# Designing a minibinder against a Fusobacterium HipA domain-containing protein

A tryptophan stood out at the binding site on this HipA domain-containing protein from Fusobacterium. Set in a strand near the start of the chain, it offered a partner both a backbone to pair with and a broad aromatic ring to lean against.

The target sequence, possibly a single domain of the protein, was: MIAKCWTIIDGKRYLLKKSTERNGKEVYSEYYIGQIAEIMEFEHTKYDIIDYYGDIVSCCQLFTDENIGFIPMEDFLERKEKFKTNINLLKIISKIYPREQLADLMLFDSLIYNTDRHLRNFGMLINNNTRKIIKAAPIFDNGNSIITLVKENSDIDKLLNRYISKIEINFDYLAKHFVCERHRQGLEKLKTFSFKRHHKYNLPDNILKKVELFIHKRAEISLKYLNKKI

The starting design was an 83-residue minibinder: RRERMFFEIGDYWKLIVIFRSPDGRERRILVSLSKSSGEITVREISLEEFRRLFGQAQAPQATKEAYEILRRLLEAFERWKRR

The two are predicted to dock like this:
């Protein structure tokens, strides 16, 4: 289990995450994957990698405060609904979660292969005083992705077919059903995308290049689906 | 300069305040609130204990309650500091 805390430095509030494994890739995944969300122009948390008292941790600003809270998707569901998977669960989620932000999130996860987008890793912002729902929370918690799945000797083409989403839906299904015209510009940019390397903390360059190729292929696949809808 | 770390471990809400005293030494003050008893304790901790606690930390859910607890723990630290 990844250790997490809030930290407050000079009046700014952060979430820190420490991998329980010394060489855990989750910290790096959050940093690199945020760049893909930025290119797609999705609302998302921005992650950095820092040394925190001898530990390498991911760091992002909290998107909540005394007035704005977060409610996980799970907390909107009845008990029986929480145990559903696949299309049945997606149908329930789509009745609650805003339609356009759901499309963004589902497409995003299909690009990066987040295999652990469970019902507590997305949800809604709430006004803590009035208890009214404000909007979908920004995309966060990208510690599980193709970054954590790839190894030095991985065959990218085999990886494309090996994994499904946490709610047990094929990533190609998600891409096909959620891609829309507003995504085109970002997807075109992703076809030739390269990560900006961190100034101090990086994974091996050959690993990053494999992930870049994977992202190029996912963008191409998503654009093919989008073109068929025209 | 002054850092505050807020988290949960089991039955406790915990706040660690990290600051540099006038003599240049870094100090770490742990404020703990028991969820079951409501008792608040305050003590100084070592860097080793700080790292151990961070390794077990769970982030609070970002609710109104969590922010109110944070305020209470910060106030307890300020009272302790004034002694």
């Amino acid at each position: 289990m990844i250790a997490k805390c809030w930290t407050i430095i000079d009046g700014k509030r952060y979430l820190l995450k420490k991998s329980t494994e010394r060489n855990g890739k989750e910290v790096y995944s959050e940093y690199y994957i945020g760049q893909i969300a930025e290119i797609m122009e999705f609302e998302h948390t921005k992650y950095d990698i820092i040394d925190y008292y001898g530990d390498i941790v991911s760091c992002c600003q909290l998107f909540t405060d005394e007035n704005i809270g977060f409610i996980p998707m799970e907390d909107f569901l009845e008990r029986k609904e929480k145990f559903k998977t696949n299309i049945n669960l997606l149908k329930i989620i789509s009745k609650i979660y805003p339609r356009e932000q759901l499309a963004d999130l589902m497409l995003f996860d299909s690009l990066i292969y987040n295999t652990d987008r469970h019902l507590r890793n997305f949800g809604m912002l709430i006004n803590n005083n009035t208890r009214k729902i404000i909007k979908a929370a920004p995309i966060f918690d990208n510690g599980n992705s193709i970054i954590t799945l790839v190894k030095e000797n991985s065959d990218i083409d085999k990886l494309l077919n090996r994994y499904i989403s946490k709610i047990e839906i094929n990533f190609d299904y998600l891409a096909k059903h959620f891609v829309c015209e507003r995504h085109r510009q970002g997807l075109e940019k992703l076809k030739t995308f390269s990560f900006k390397r961190h100034h101090k903390y990086n994974l091996p360059d050959n690993i990053l290049k494999k992930v870049e190729l994977f992202i190029h292929k996912r963008a191409e696949i998503s654009l093919k689906y989008l073109n068929k809808k025209i | 300069r002054r850092e505050r770390m807020f988290f949960e471990i089991g039955d406790y809400w915990k706040l660690i305040v990290i600051f540099r005293s006038p003599d240049g030494r870094e100090r770490r003050i742990l404020v703990s609130l028991s969820k079951s008893s409501g008792e608040i304790t305050v003590r100084e901790i070592s860097l080793e204990e700080f790292r151990r606690l961070f390794g077990q930390a769970q982030a609070p859910q970002a609710t109104k309650e969590a922010y109110e607890i944070l305020r209470r723990l910060l106030e307890a630290f300020e009272r302790w500091k004034r002694r």

All structures and binding effects described here were computed, not measured.

That tryptophan was target Trp6. The binder's first strand ran alongside it, with binder Arg4 and Phe6 making backbone hydrogen bonds to target Ile8 and Trp6, respectively. The first helix covered target Tyr52 and Tyr53, the following loop passed from target Lys4 to Phe70, and the second helix reached target Thr64 through Glu66. Each mutant was made from, and compared with, the best design up to that point, called the working design.

## The flanks of the interface

The first mutant combined Glu26Ala, Phe50Val and Gln61His, and by the model it was about as likely to bind as the start. Binder Phe50, in the first helix, had rested on target Tyr53, which binder Glu26 had grazed from the third strand. Neither smaller replacement held a steady contact, but binder Leu47 now met that ring, perhaps compensating. In the loop, binder His61 only brushed target Trp6 and Arg120, whereas glutamine had hydrogen-bonded to the arginine. None of the mutations was kept.

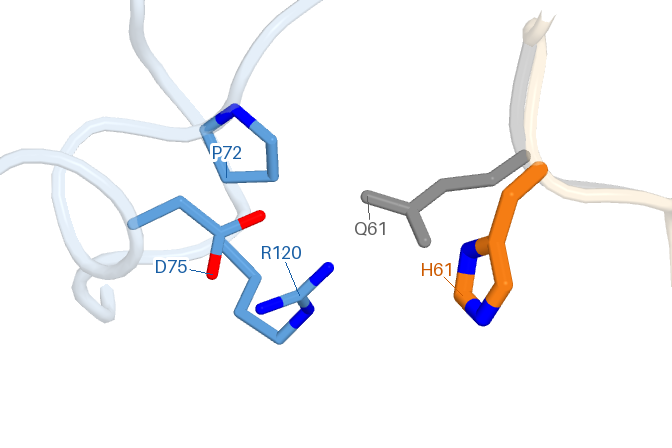
Gln61His is shown with target Pro72, Asp75 and Arg120, with the old side chain in gray, the new one in orange and the target's residues in blue. These views use one predicted model apiece and draw its polar contacts as dashes; the text goes by what most predictions agree on, which may be fewer bonds.

Lys64Leu, in the second helix, left predicted binding essentially unchanged. Leucine lay against target Asn128 as lysine had, suggesting that this contact did not need a positive charge. The working design retained lysine.

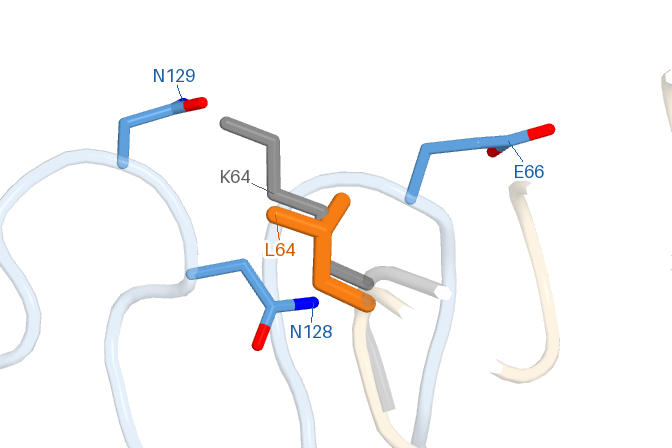
Lys64Leu is shown beside target Glu66, Asn128 and Asn129.

Lys64Arg also came out level by the score. Arginine preserved the packing against target Asn128 and added a hydrogen bond to its backbone. Polar groups give up bonds to water when they pair, which may be why the addition brought no clear benefit. It was not adopted.

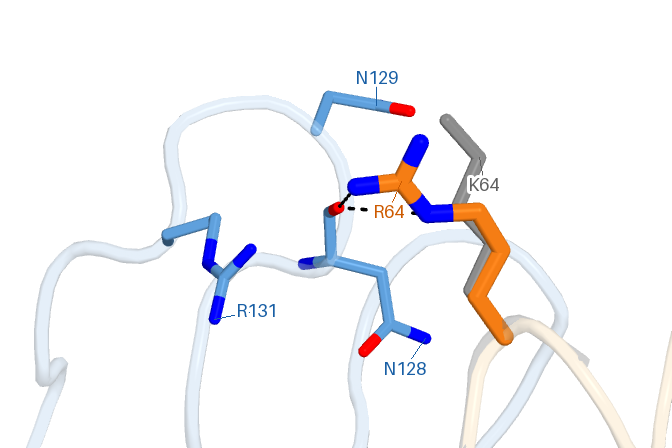
Lys64Arg is shown with target Asn128, Asn129 and Arg131.

## Along the target's tryptophan-bearing strand

Ala59Ile, in the binder's loop, was predicted to diminish binding sharply. Alanine had touched target Lys4 and shared a backbone hydrogen bond with it. Isoleucine spread across target Lys4, Cys5 and Trp6, but that bond disappeared, as did the one from binder Gln61 to target Arg120. The branched side chain probably held the loop too far from the strand for the backbones to pair. Alanine stayed.

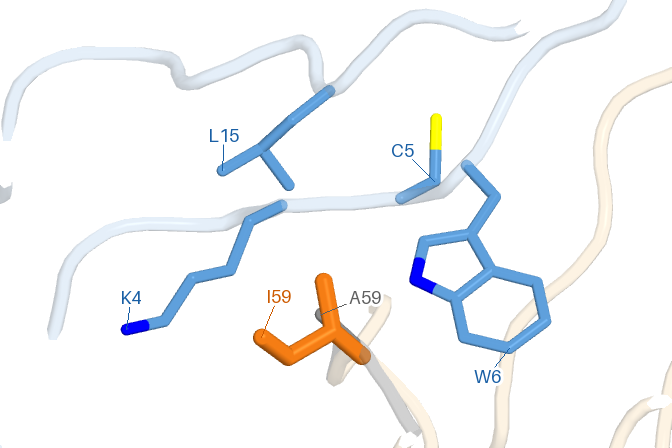
Ala59Ile is shown among target Lys4, Cys5, Trp6 and Leu15.

The Arg4Leu mutant, altered in the first strand, was expected to be a stronger binder. Like arginine, leucine paired its backbone with target Ile8 and packed against that residue, although a hydrogen bond to target Thr7 was lost. A plausible reading is that a compact, nonpolar side chain suited the greasy isoleucine better than a long, charged one. This mutant became the working design.

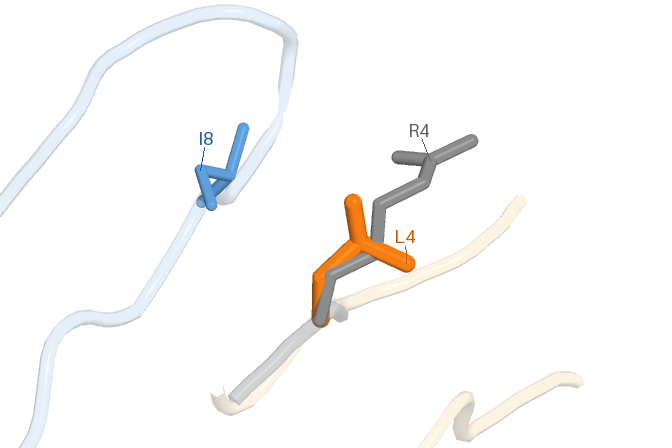
Arg4Leu is shown next to target Ile8.

## Around the target's tyrosine pair

Glu3Leu, one position earlier, was far inferior by the score. Glutamate had lain against target Ile9, Tyr52 and Tyr53 and hydrogen-bonded to both tyrosines. Leucine kept only the packing on Ile9 and Tyr52, while binder Glu26 picked up a bond to target Tyr53. A wholly nonpolar group may have been a poor neighbor for the tyrosine hydroxyls, though this mutant alone could not show whether the lost bonds mattered. It was discarded.

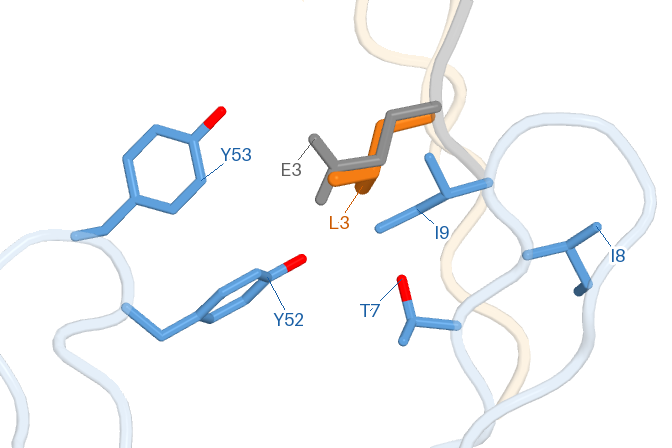
Glu3Leu is shown with target Thr7, Ile8, Ile9, Tyr52 and Tyr53.

Arg51Leu, Phe54Arg and Arg71Trp together made a mutant that was less likely to bind, by the model. In the first helix, binder Arg51 had bonded to the backbone of target Tyr53 and formed a salt bridge with target Asp55, whereas leucine scarcely reached the tyrosine. Binder Phe54 had nestled among target Cys5, Lys18, Tyr52 and Val57. Arginine there kept only Tyr52 of that group, adding bonds to the backbones of both tyrosines and a salt bridge to target Asp55.

In the second helix, binder Trp71 packed and hydrogen-bonded with target Glu66, where arginine had made no lasting contact. Binder Arg1 also reached target Asp10, but binder Met5 and Phe50 left target Tyr52. The new polar contacts may not have repaid the lost nonpolar packing, although no single mutation could be blamed. All three were dropped.

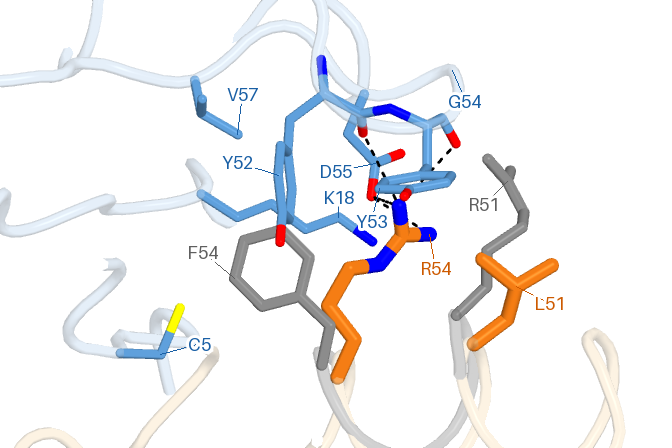
Phe54Arg and Arg51Leu are shown with target residues including Cys5, Lys18, Tyr52, Tyr53, Asp55 and Val57.

## The loop beside target Phe70

Ala62Gly was predicted to boost binding. Removing the methyl group cost a contact with target Thr64, but the backbone hydrogen bond to target Phe70 survived, and the backbone of binder Pro60 gained one to target Trp6. Glycine can adopt backbone angles that are unfavorable for alanine, so the loop may have settled with less strain. Gly62 joined Leu4 in the working design.

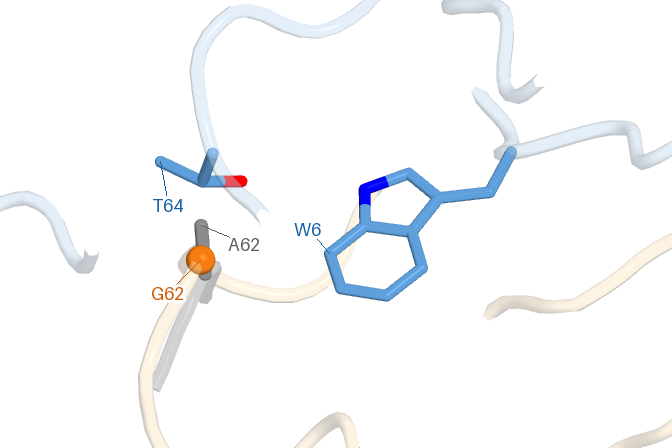
Ala62Gly is shown near target Trp6 and Thr64.

## The tyrosine pair and neighboring Lys18

Glu3Asn made no appreciable difference to predicted binding. Asparagine touched only target Ile9, giving up both packing and hydrogen bonds with the tyrosines, and binder Phe50 lost target Tyr52. Glutamate's bonds therefore appeared dispensable. The contrast with Glu3Leu suggested that polarity mattered more here than any particular bond, although the two mutants came from slightly different working designs. Glutamate remained.

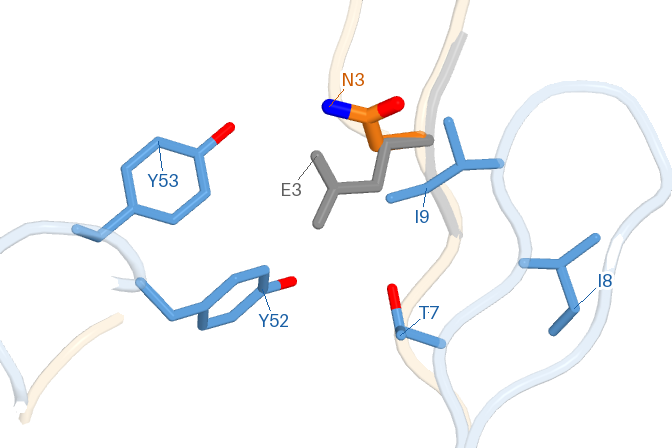
Glu3Asn is shown alongside target Thr7, Ile8, Ile9, Tyr52 and Tyr53.

The mutant carrying Phe50Met, Gly55Ser and Leu70Val was superior by the score. Binder Met50 stayed on target Tyr53 but lacked phenylalanine's contact with target Tyr52. Binder Gly55, also in the first helix, had only skimmed target Ala3, Lys18 and Thr20, whereas serine hydrogen-bonded to the lysine. In the second helix, binder Val70 rested on target Trp6, where leucine had met target Ile8.

The surroundings adjusted too. Binder Arg51 gained packing and a hydrogen bond at target Gly54, and binder Phe54 reached target Lys4. Meanwhile, binder Met5 left target Cys5, and binder Gln58 lost its backbone bond to target Lys4. A hydroxyl partner for Lys18 and added nonpolar cover for Trp6 could each have helped, but their effects were not separated. All three mutations entered the working design.

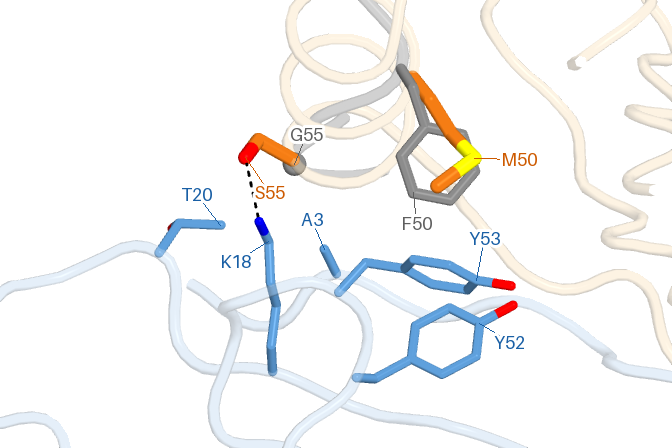
Gly55Ser and Phe50Met are shown with target Ala3, Lys18, Thr20, Tyr52 and Tyr53.

## The face of the second helix

With Tyr67Phe, the design was expected to be neither a stronger nor a weaker binder. The ring still lay against target Trp6, Arg13, Thr64, Asp65 and Glu66, but without its hydroxyl it no longer hydrogen-bonded to Thr64. Binder Pro60 also lost its bond to target Trp6, and binder Gln61 let go of target Pro72 and Arg120. The contacts did not explain why these losses cost so little. Tyrosine was retained.

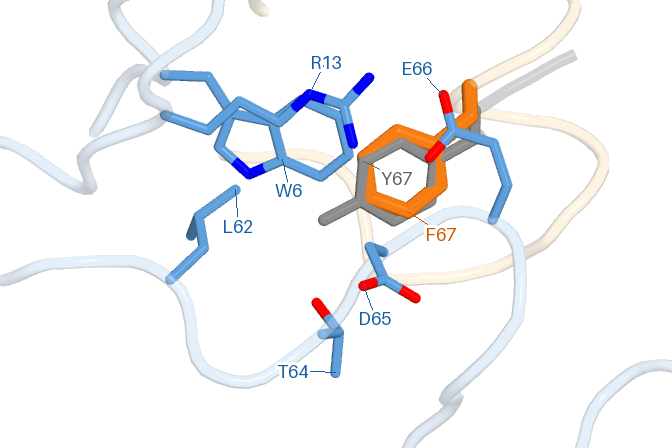
Tyr67Phe is shown with target Trp6, Arg13, Leu62, Thr64, Asp65 and Glu66.

Tyr67Ser removed the ring altogether and was about as likely to bind as the working design, by the model. Serine traded tyrosine's broad packing for hydrogen bonds to target Arg13 and Glu66, still touching the latter. Binder Thr63 moved onto target Trp6, while binder Met5 and Phe54 gained target Cys5 and Leu16, respectively. The loop lost bonds to target Trp6 and Phe70 and its contact with target Pro72. These exchanges may have balanced out, so even a well-connected ring seemed replaceable. The working design did not change.

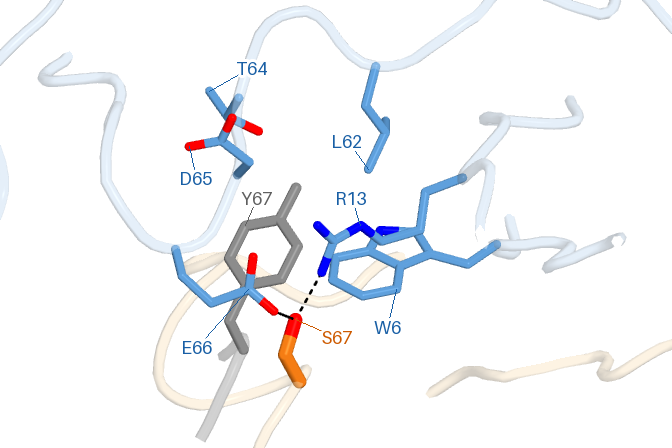
Tyr67Ser is shown amid target Trp6, Arg13, Leu62, Thr64, Asp65 and Glu66.

## The loop between the helices

Ala57Leu was expected to give a much weaker binder. Leucine maintained alanine's backbone hydrogen bond with target Lys4 and added packing on target Lys4 and Cys5. Binder Met5 gained target Cys5, but binder Arg51 lost its bond to target Gly54, and binder Phe54 exchanged target Ala3 and Lys4 for Asp55. The extra bulk probably disturbed the seating of the first helix. As at binder position 59, more local contact came with a poorer prediction, and alanine was kept.

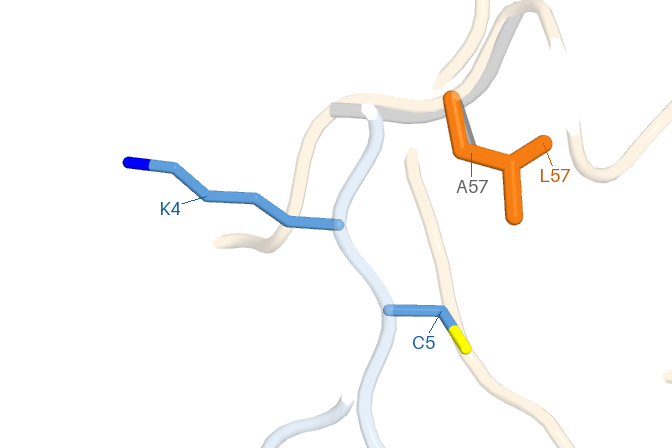
Ala57Leu is shown against target Lys4 and Cys5.

Gln61Glu was predicted neither to boost nor to diminish binding. Glutamate turned the hydrogen bond with target Arg120 into a salt bridge, stayed against target Pro72 and also touched target Phe70. The cost of stripping water from the charges may have offset their attraction. The mutation was not carried forward.

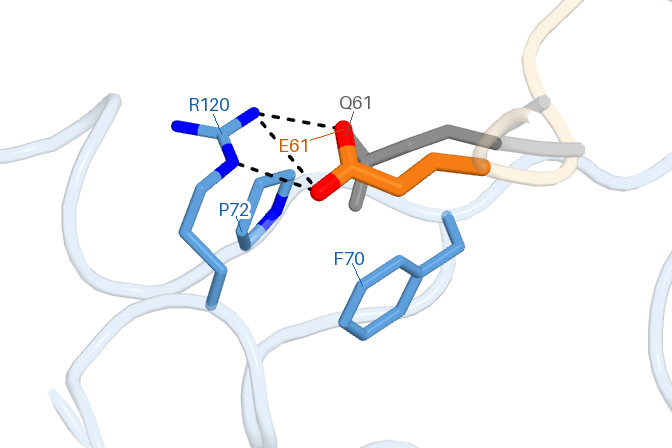
Gln61Glu is shown with target Phe70, Pro72 and Arg120.

By the score, Gly62Asn was on a par with the working design. Asparagine had no persistent target contact, so glycine's backbone bond to target Phe70 was gone. Binder Pro60 lost its bond to target Trp6 and binder Gln61 left target Pro72 and Arg120, while binder Thr63 settled against target Trp6 and Thr64. Asparagine, like glycine, accepts unusual backbone angles more readily than alanine, which might explain why both suited this position. Glycine stayed.

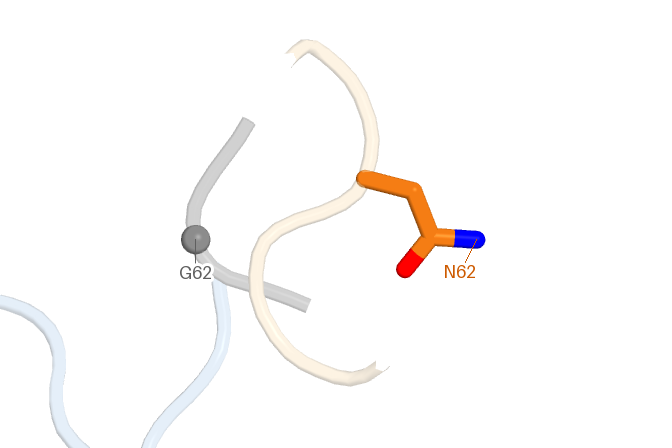
Gly62Asn is shown with the old binder laid onto the new pose and no target residue near enough to be drawn.

## The interface as a whole

The best design carried Arg4Leu, Phe50Met, Gly55Ser, Ala62Gly and Leu70Val. It was expected to be a much stronger binder than the start, and its interface was predicted with confidence.

Its sequence was: RRELMFFEIGDYWKLIVIFRSPDGRERRILVSLSKSSGEITVREISLEEMRRLFSQAQAPQGTKEAYEIVRRLLEAFERWKRR

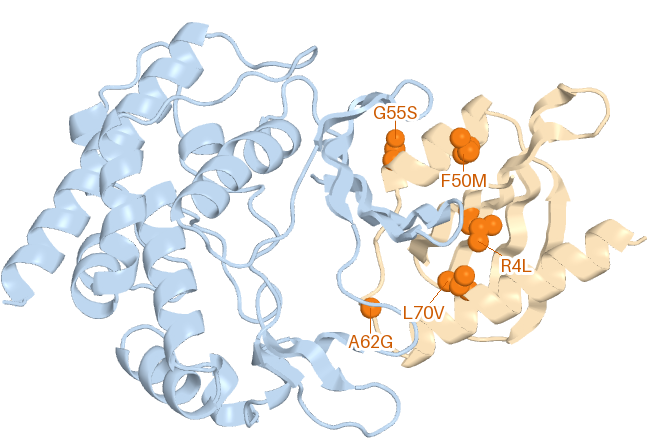
The whole final complex is shown with the target in pale blue, the binder in pale orange and the side chains that differ from the start as orange spheres.

The predictions favored a binder that followed the target's backbone closely, pairing binder Leu4 and Phe6 with target Ile8 and Trp6, and binder Ala57 and Ala59 with target Lys4. Nonpolar packing surrounded these bonds. Binder Phe6, Pro60, Ala66 and Val70 covered target Trp6, while binder Phe54 occupied the patch around target Cys5, Tyr52 and Val57. Most of these packing residues were never varied alone, so their importance was inferred from the structure.

The clearest predicted preferences in the binder were for leucine over arginine at position 4, glycine over alanine at 62, a polar side chain at 3, and small ones at 57 and 59. Met50, Ser55 and Val70 were favored as a set, while positions 61, 64 and 67 tolerated every replacement tried. The predictions argued against leucine at position 3, against the combination that replaced Arg51, Phe54 and Arg71, and against bulky side chains where the binder's loop lay along target Lys4.